# Single-residue variants of a minibinder against a Tumebacillus amidase-domain protein

The starting design was a 64-residue minibinder that could not be placed reliably on its target, an N-acetylmuramoyl-L-alanine amidase domain-containing protein from Tumebacillus. All structures and binding effects described here were computed, and none was measured.

Target sequence: MGEFAGIVLHDSACPARTRAGFDFYVCKDGTVVTSQDFLDDDHVHVCVEGDFSEPIENMGLVREQMFVLVKLVLRLSSAFKFDPEKLMAHGDLCPGVEFPWHELKIRIDRPPH

Starting binder sequence: LVKEVARRVKEALRREGYRLIAELIIKSSGNMREMFLKRGEQLKLVWIDAKGEVDIFKAIPLNR

Computed backbone of the complex, before any changes:
């Protein structure tokens, strides 16, 4: 089952994927929307609810999503034996340029309690 | 270890009214388990790693 190379991150402003959507979608309140199947043989697709083309103002809402996202990344990387820091953007504008890549990578390196 | 932890988690959630709808066993990662359990419209995504550590996510099934 699944030799994934890593995770592709999207934000919710990404053009809609076709009928299957994303493998995991992290809502602002930390709820995960997911299916029982993976869409892609090569990467796990994780969407984070938000439009990250503008600066992030409310750290509390992003903080809950960030906590859940970090846990999900770590579990996926452990399950499929890839480097959790092997995160890639879907494209130049997805997630948007204000996505907190640096904070995410720090938290993956020092997982939340 | 993982099989026994999975059994305990399934039993505990069953007592809360959840039903197992899918279970994936990842043999390449020491028989890690990903489990989906449902009660009405509420879904739990459960991960159990090779060390028996459990994470449970509040989830909603993807409808598209």
């Amino acid at each position: 089952m699944g030799e994934f190379a890593g995770i592709v991150l999207h934000d919710s402003a990404c053009p809609a994927r076709t009928r299957a959507g994303f493998d995991f979608y992290v809502c602002k309140d930390g709820t995960v929307v997911t299916s029982q199947d993976f869409l892609d043989d090569d990467h796990v697709h994780v969407c984070v609810e938000g439009d990250f083309s503008e600066p992030i103002e409310n750290m509390g809402l992003v903080r809950e999503q960030m906590f859940v996202l970090v846990k999900l990344v770590l579990r996926l990387s452990s399950a499929f034996k890839f480097d959790p820091e092997k995160l890639m953007a879907h494209g130049d504008l997805c997630p948007g340029v204000e996505f907190p890549w640096h904070e995410l990578k720090i938290r993956i390196d020092r997982p939340p309690h | 270890l993982v099989k026994e932890v999975a059994r305990r988690v399934k039993e505990a959630l069953r007592r809360e009214g959840y039903r197992l709808i899918a279970e994936l066993i990842i043999k390449s990662s020491g028989n890690m388990r990903e489990m989906f359990l449902k009660r009405g419209e509420q879904l739990k995504l459960v991960w159990i790693d090779a060390k028996g550590e459990v994470d449970i996510f509040k989830a909603i099934p993807l409808n598209r």

Each variant carried one change to the binder and was compared with the parent sequence, meaning the best design up to that point.

## W47F

W47F, in the binder's third strand, increased predicted affinity and entered the parent sequence. The binder now adopted a defined pose, with Phe47 against the target's helical residues Leu72, Arg75 and Leu76. Phenylalanine offers these side chains a nonpolar face, and its single ring probably fitted where the larger indole could not.

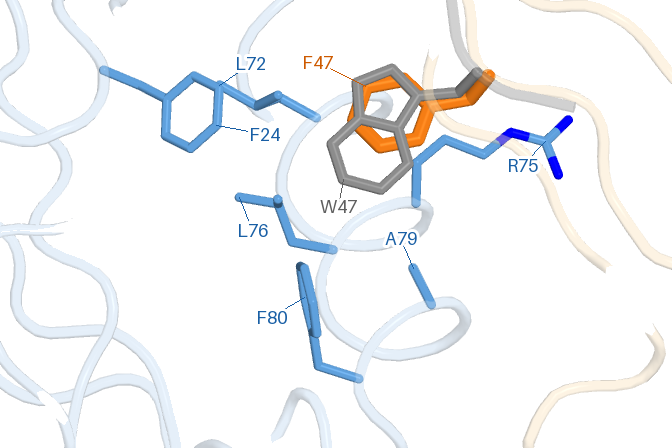
W47F with target Leu72, Arg75 and Leu76, showing the old side chain in gray, the new one in orange and target residues in blue. Throughout, dashed lines are the polar contacts of just the one model drawn; the text counts only contacts that most of the models share.

## I60V

Predicted affinity was essentially unchanged by I60V, in the fourth strand, so Ile60 stayed. Both residues touched target Thr31 and formed main-chain hydrogen bonds with target Val32 and Thr34. Valine also reached target Val33, and binder Lys58 gained contact with target Thr31, without evident benefit.

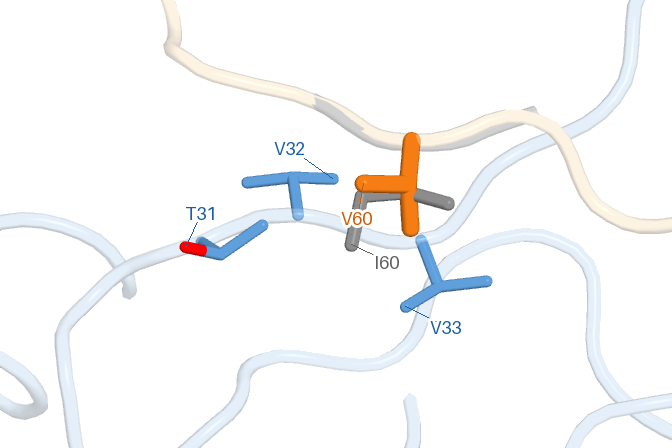
I60V beside target Thr31, Val32 and Val33.

## K58I

K58I caused a large decrease in predicted affinity and was discarded. Binder Lys58, also in the fourth strand, had been hydrogen-bonded backbone to backbone with target Val32, whereas the variant had no dependable pose. Isoleucine could in principle make the same bond, so this contact did not explain the loss.

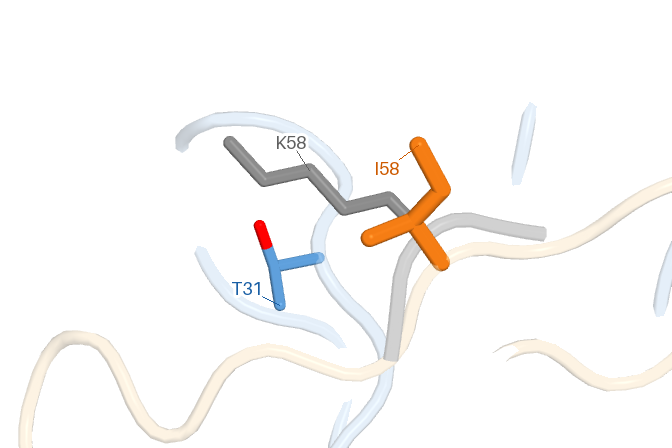
K58I overlaid on the parent's pose, near target Thr31.

## F57V

With F57V, predicted affinity decreased sharply, and Phe57 was retained. Its ring had extended from the fourth strand to target Val32, Val68, Lys71 and Leu72, spanning a strand and a helix. The variant could not be positioned with confidence, presumably because valine was too short to fill this largely nonpolar space.

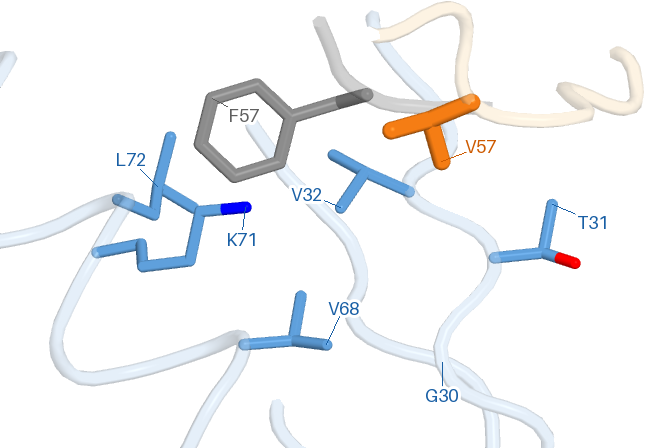
F57V among target Val32, Val68, Lys71 and Leu72.

## D55L

The fourth-strand change D55L greatly decreased predicted affinity and was dropped. Binder Asp55 had formed salt bridges with target Lys71 and Arg75 while resting against the arginine. With leucine, no clear binding mode emerged, which suggested that this basic patch needed a charged partner more than extra nonpolar surface.

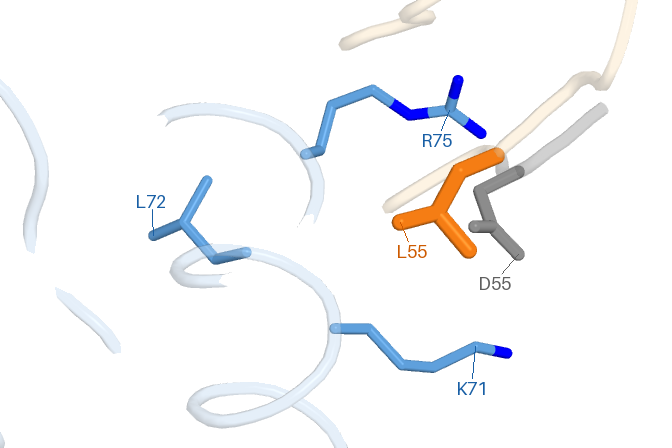
D55L near target Lys71, Leu72 and Arg75.

## M32Q

M32Q, in the second strand, produced a large increase in predicted affinity and was carried forward. Methionine had simply lain against target Ser78 and Ala79. Glutamine kept the Ala79 contact and hydrogen-bonded to the backbone of both residues and to the serine side chain. Its amide probably suited the end of this helix, where backbone groups lack their usual helical partners. Elsewhere, binder Leu24 gained contact with target Phe80, while binder Ser29 lost its hydrogen bond to the backbone of target Ser78.

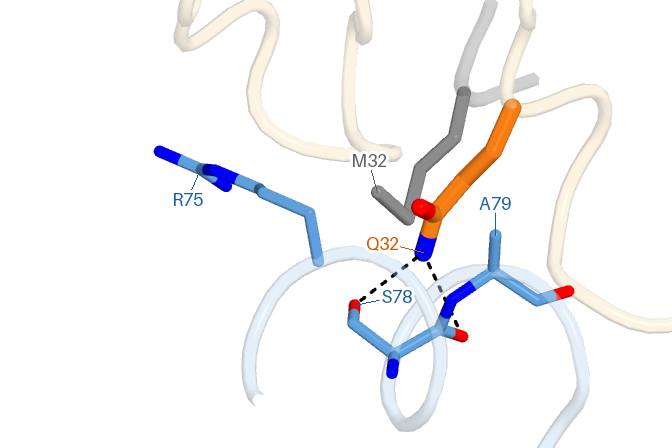
M32Q alongside target Arg75, Ser78 and Ala79.

## I26V

I26V, in the first strand, left predicted affinity about level and was not adopted. Isoleucine had touched target Ala79 and Phe80, whereas the shorter valine reached only Phe80. The alanine contact therefore seemed to contribute little.

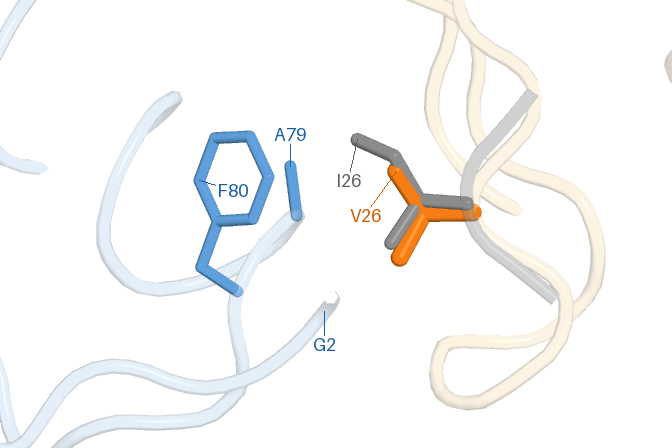
I26V with target Ala79 and Phe80.

## A59Q

A steep decrease in predicted affinity followed A59Q, and the parent sequence kept alanine. Binder Ala59 had sat against target Val32, flanked by fourth-strand residues that bonded to the target backbone. The variant's placement was uncertain, and a longer, polar side chain may have been hard to accommodate where the strands met.

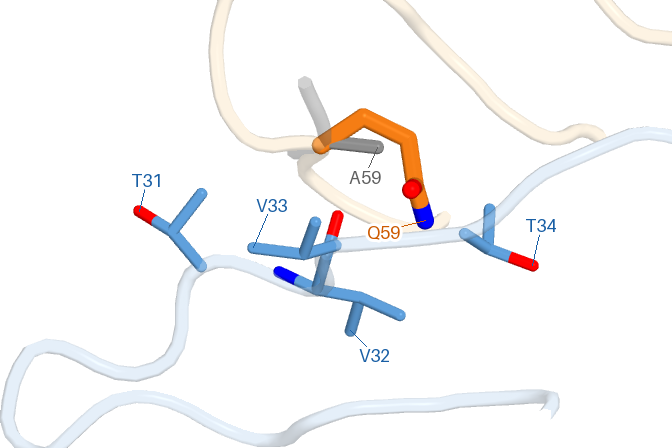
A59Q overlaid on the parent's pose, along target Thr31 to Thr34.

## I60N

I60N made no appreciable difference to predicted affinity and was set aside. In the current parent sequence, Ile60 touched target Thr31 and Val33. Asparagine lost the latter contact but preserved the main-chain bonds to target Val32 and Thr34, suggesting that strand pairing mattered more here than a hydrophobic side chain.

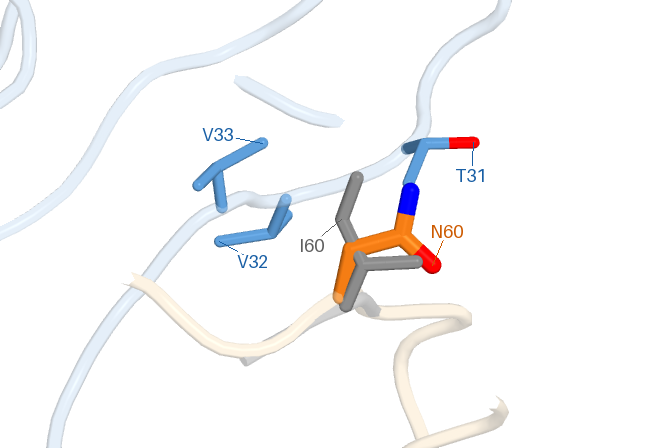
I60N next to target Thr31, Val32 and Val33.

## Q32Y

Predicted affinity decreased greatly with Q32Y, so binder Gln32 remained. Glutamine had hydrogen-bonded to target Ser78 and Ala79, but tyrosine yielded no trustworthy arrangement of the complex. Its bulky, rigid ring probably could neither reproduce the amide's bonds nor adapt to the site as the flexible methionine had.

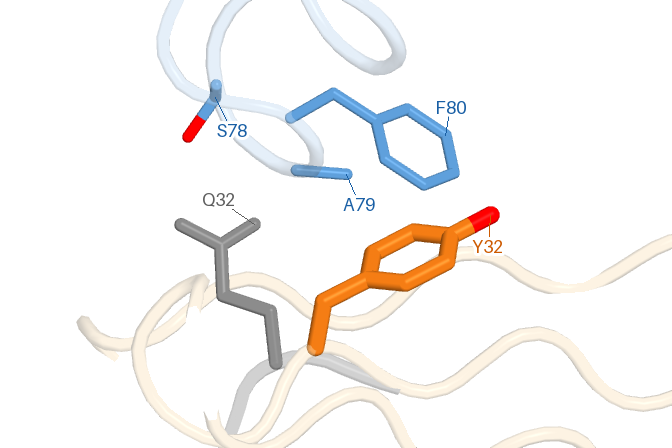
Q32Y near target Ser78, Ala79 and Phe80.

## I60Q

The I60Q variant roughly matched the parent sequence in predicted affinity and did not replace it. Like asparagine, glutamine retained the strand pairing and the contact with target Thr31 while giving up target Val33. A salt bridge also appeared between binder Glu53 and target Arg75, with no net advantage.

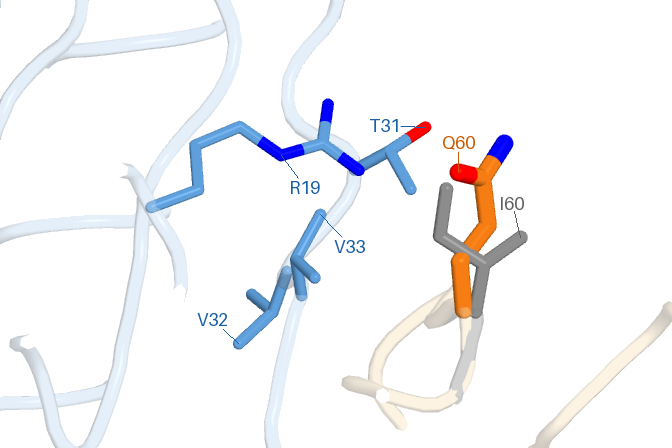
I60Q with target Arg19, Thr31, Val32 and Val33.

## I60W

I60W had little effect on predicted affinity, and isoleucine was again kept. Tryptophan lost the packing against target Thr31 and Val33, yet its backbone still bonded to target Val32 and Thr34. This was the clearest indication that binder position 60 acted mainly through its main chain.

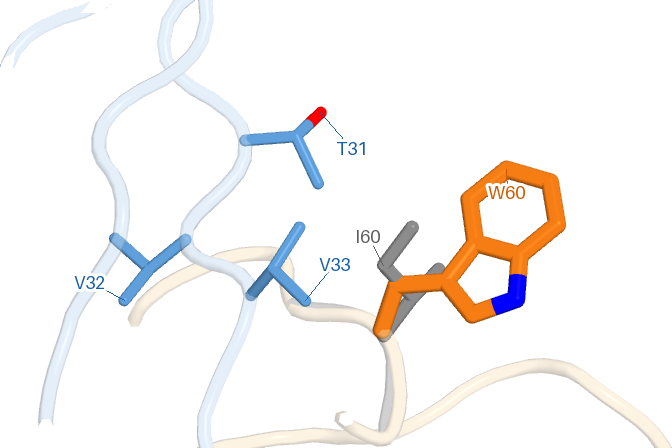
I60W beside target Thr31, Val32 and Val33.

## F57Y

F57Y decreased predicted affinity by a wide margin and was not retained. Binder Phe57 had been surrounded by target Val32, Val68, Lys71, Leu72 and, in this parent sequence, Arg75. Adding just a hydroxyl left the binder without a settled pose. Together with F57V, this implied a closely fitting site that needed filling but tolerated little extra length or polarity.

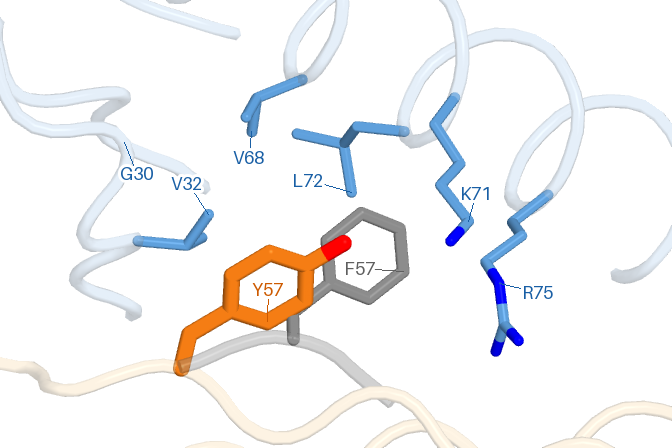
F57Y among target Val32, Val68, Lys71, Leu72 and Arg75.

## E34I

Predicted affinity increased with E34I, in the second strand, and the change joined the parent sequence. Glutamate had only grazed target Phe24, Phe38 and Phe80, whereas isoleucine settled against Phe80. A nonpolar side chain plausibly suited these aromatic surroundings better than a carboxylate. Binder Arg64 also gained a hydrogen bond to the backbone of target Asp37. Meanwhile, binder Leu24 lost contact with target Phe80, and binder Gln32 lost its bond to the backbone of target Ala79.

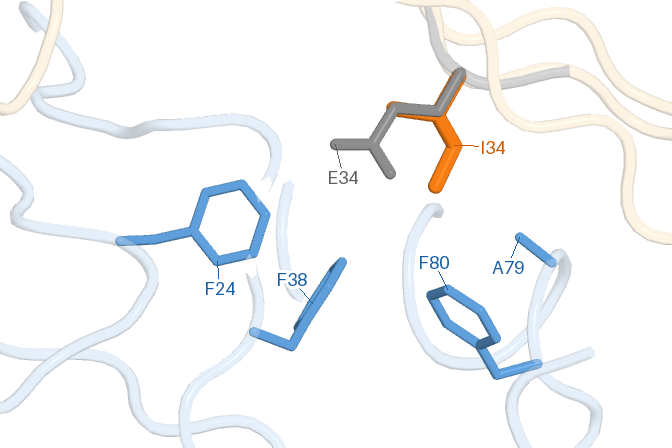
E34I with target Phe24, Phe38 and Phe80.

## A59F

A59F decreased predicted affinity and was left out. Phenylalanine touched target Val32 as alanine had, but binder Phe36 lost contact with target Thr34, and binder Leu45 with target Phe24. The ring may have displaced neighbouring parts of the sheet. Both replacements at position 59 thus pointed to limited room, with polarity perhaps explaining the heavier cost of glutamine.

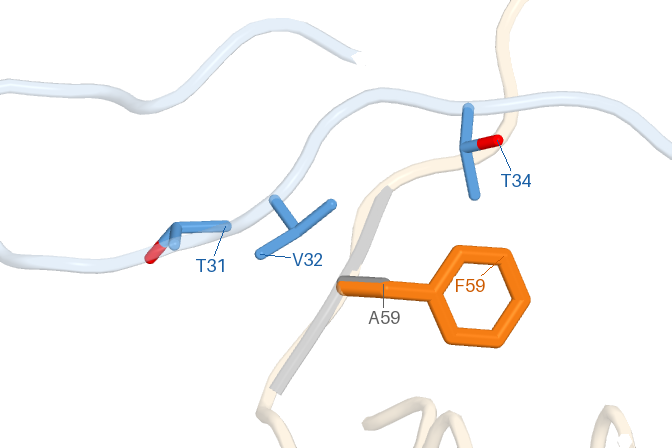
A59F alongside target Thr31, Val32 and Thr34.

## K27Y

With the loop change K27Y, predicted affinity stayed much the same, and the parent sequence was unaltered. Neither lysine nor tyrosine made a persistent contact with the target, consistent with a position peripheral to the interface.

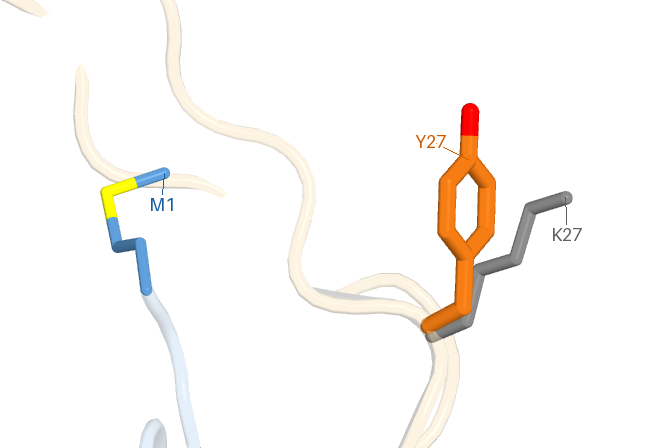
K27Y shown with target Met1.

## S28L

S28L, in the same loop, was about neutral for predicted affinity and was not carried forward. The backbone of binder Ser28 had hydrogen-bonded to target Lys81, whereas leucine leaned against that residue instead. The two interactions may have been of similar value, or both minor.

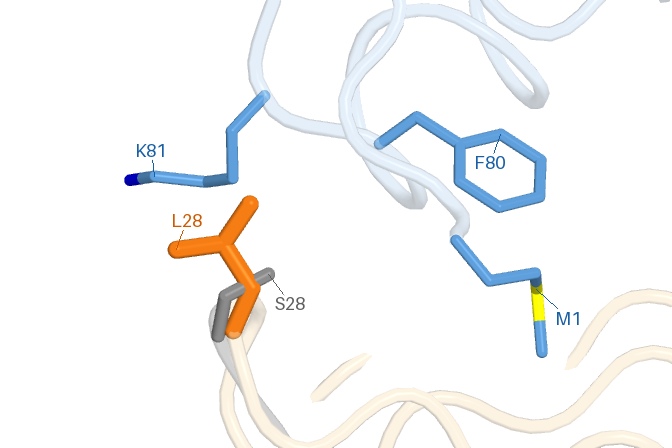
S28L near target Met1, Phe80 and Lys81.

## M32Q/E34I/W47F

The best design overall combined M32Q/E34I/W47F, with a large increase in predicted affinity over the start and a confidently modelled interface.

Final binder sequence: LVKEVARRVKEALRREGYRLIAELIIKSSGNQRIMFLKRGEQLKLVFIDAKGEVDIFKAIPLNR

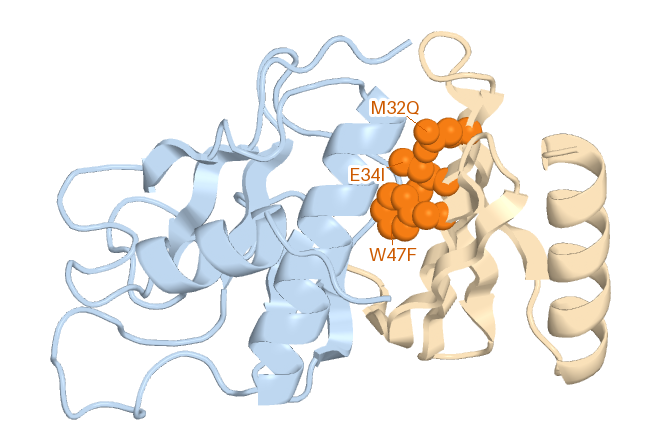
The final complex, with the target in pale blue, the binder in pale orange and the M32Q/E34I/W47F side chains as orange spheres.

For this target, the predictions favored a binder whose fourth strand paired with target Val32 and Thr34 through the backbone of positions 58 and 60, continuing into loop residue Leu62. Beside this pairing, they favored closely fitted nonpolar side chains: binder Phe57 between the target's strand and helix, binder Phe47 against target Leu72, Arg75 and Leu76, binder Ile34 against target Phe80, and a small alanine at binder position 59. The preferred polar residues were binder Asp55, opposite target Lys71 and Arg75, and binder Gln32, with its amide at target Ser78.

Binder position 60 accepted varied side chains, and positions 26, 27 and 28 each tolerated the one change tried. The predictions disfavored tryptophan at binder position 47, valine or tyrosine at 57, added bulk at 59, loss of the acid at 55, glutamate at 34, methionine and especially tyrosine at 32, and, for reasons the contacts left open, isoleucine at 58.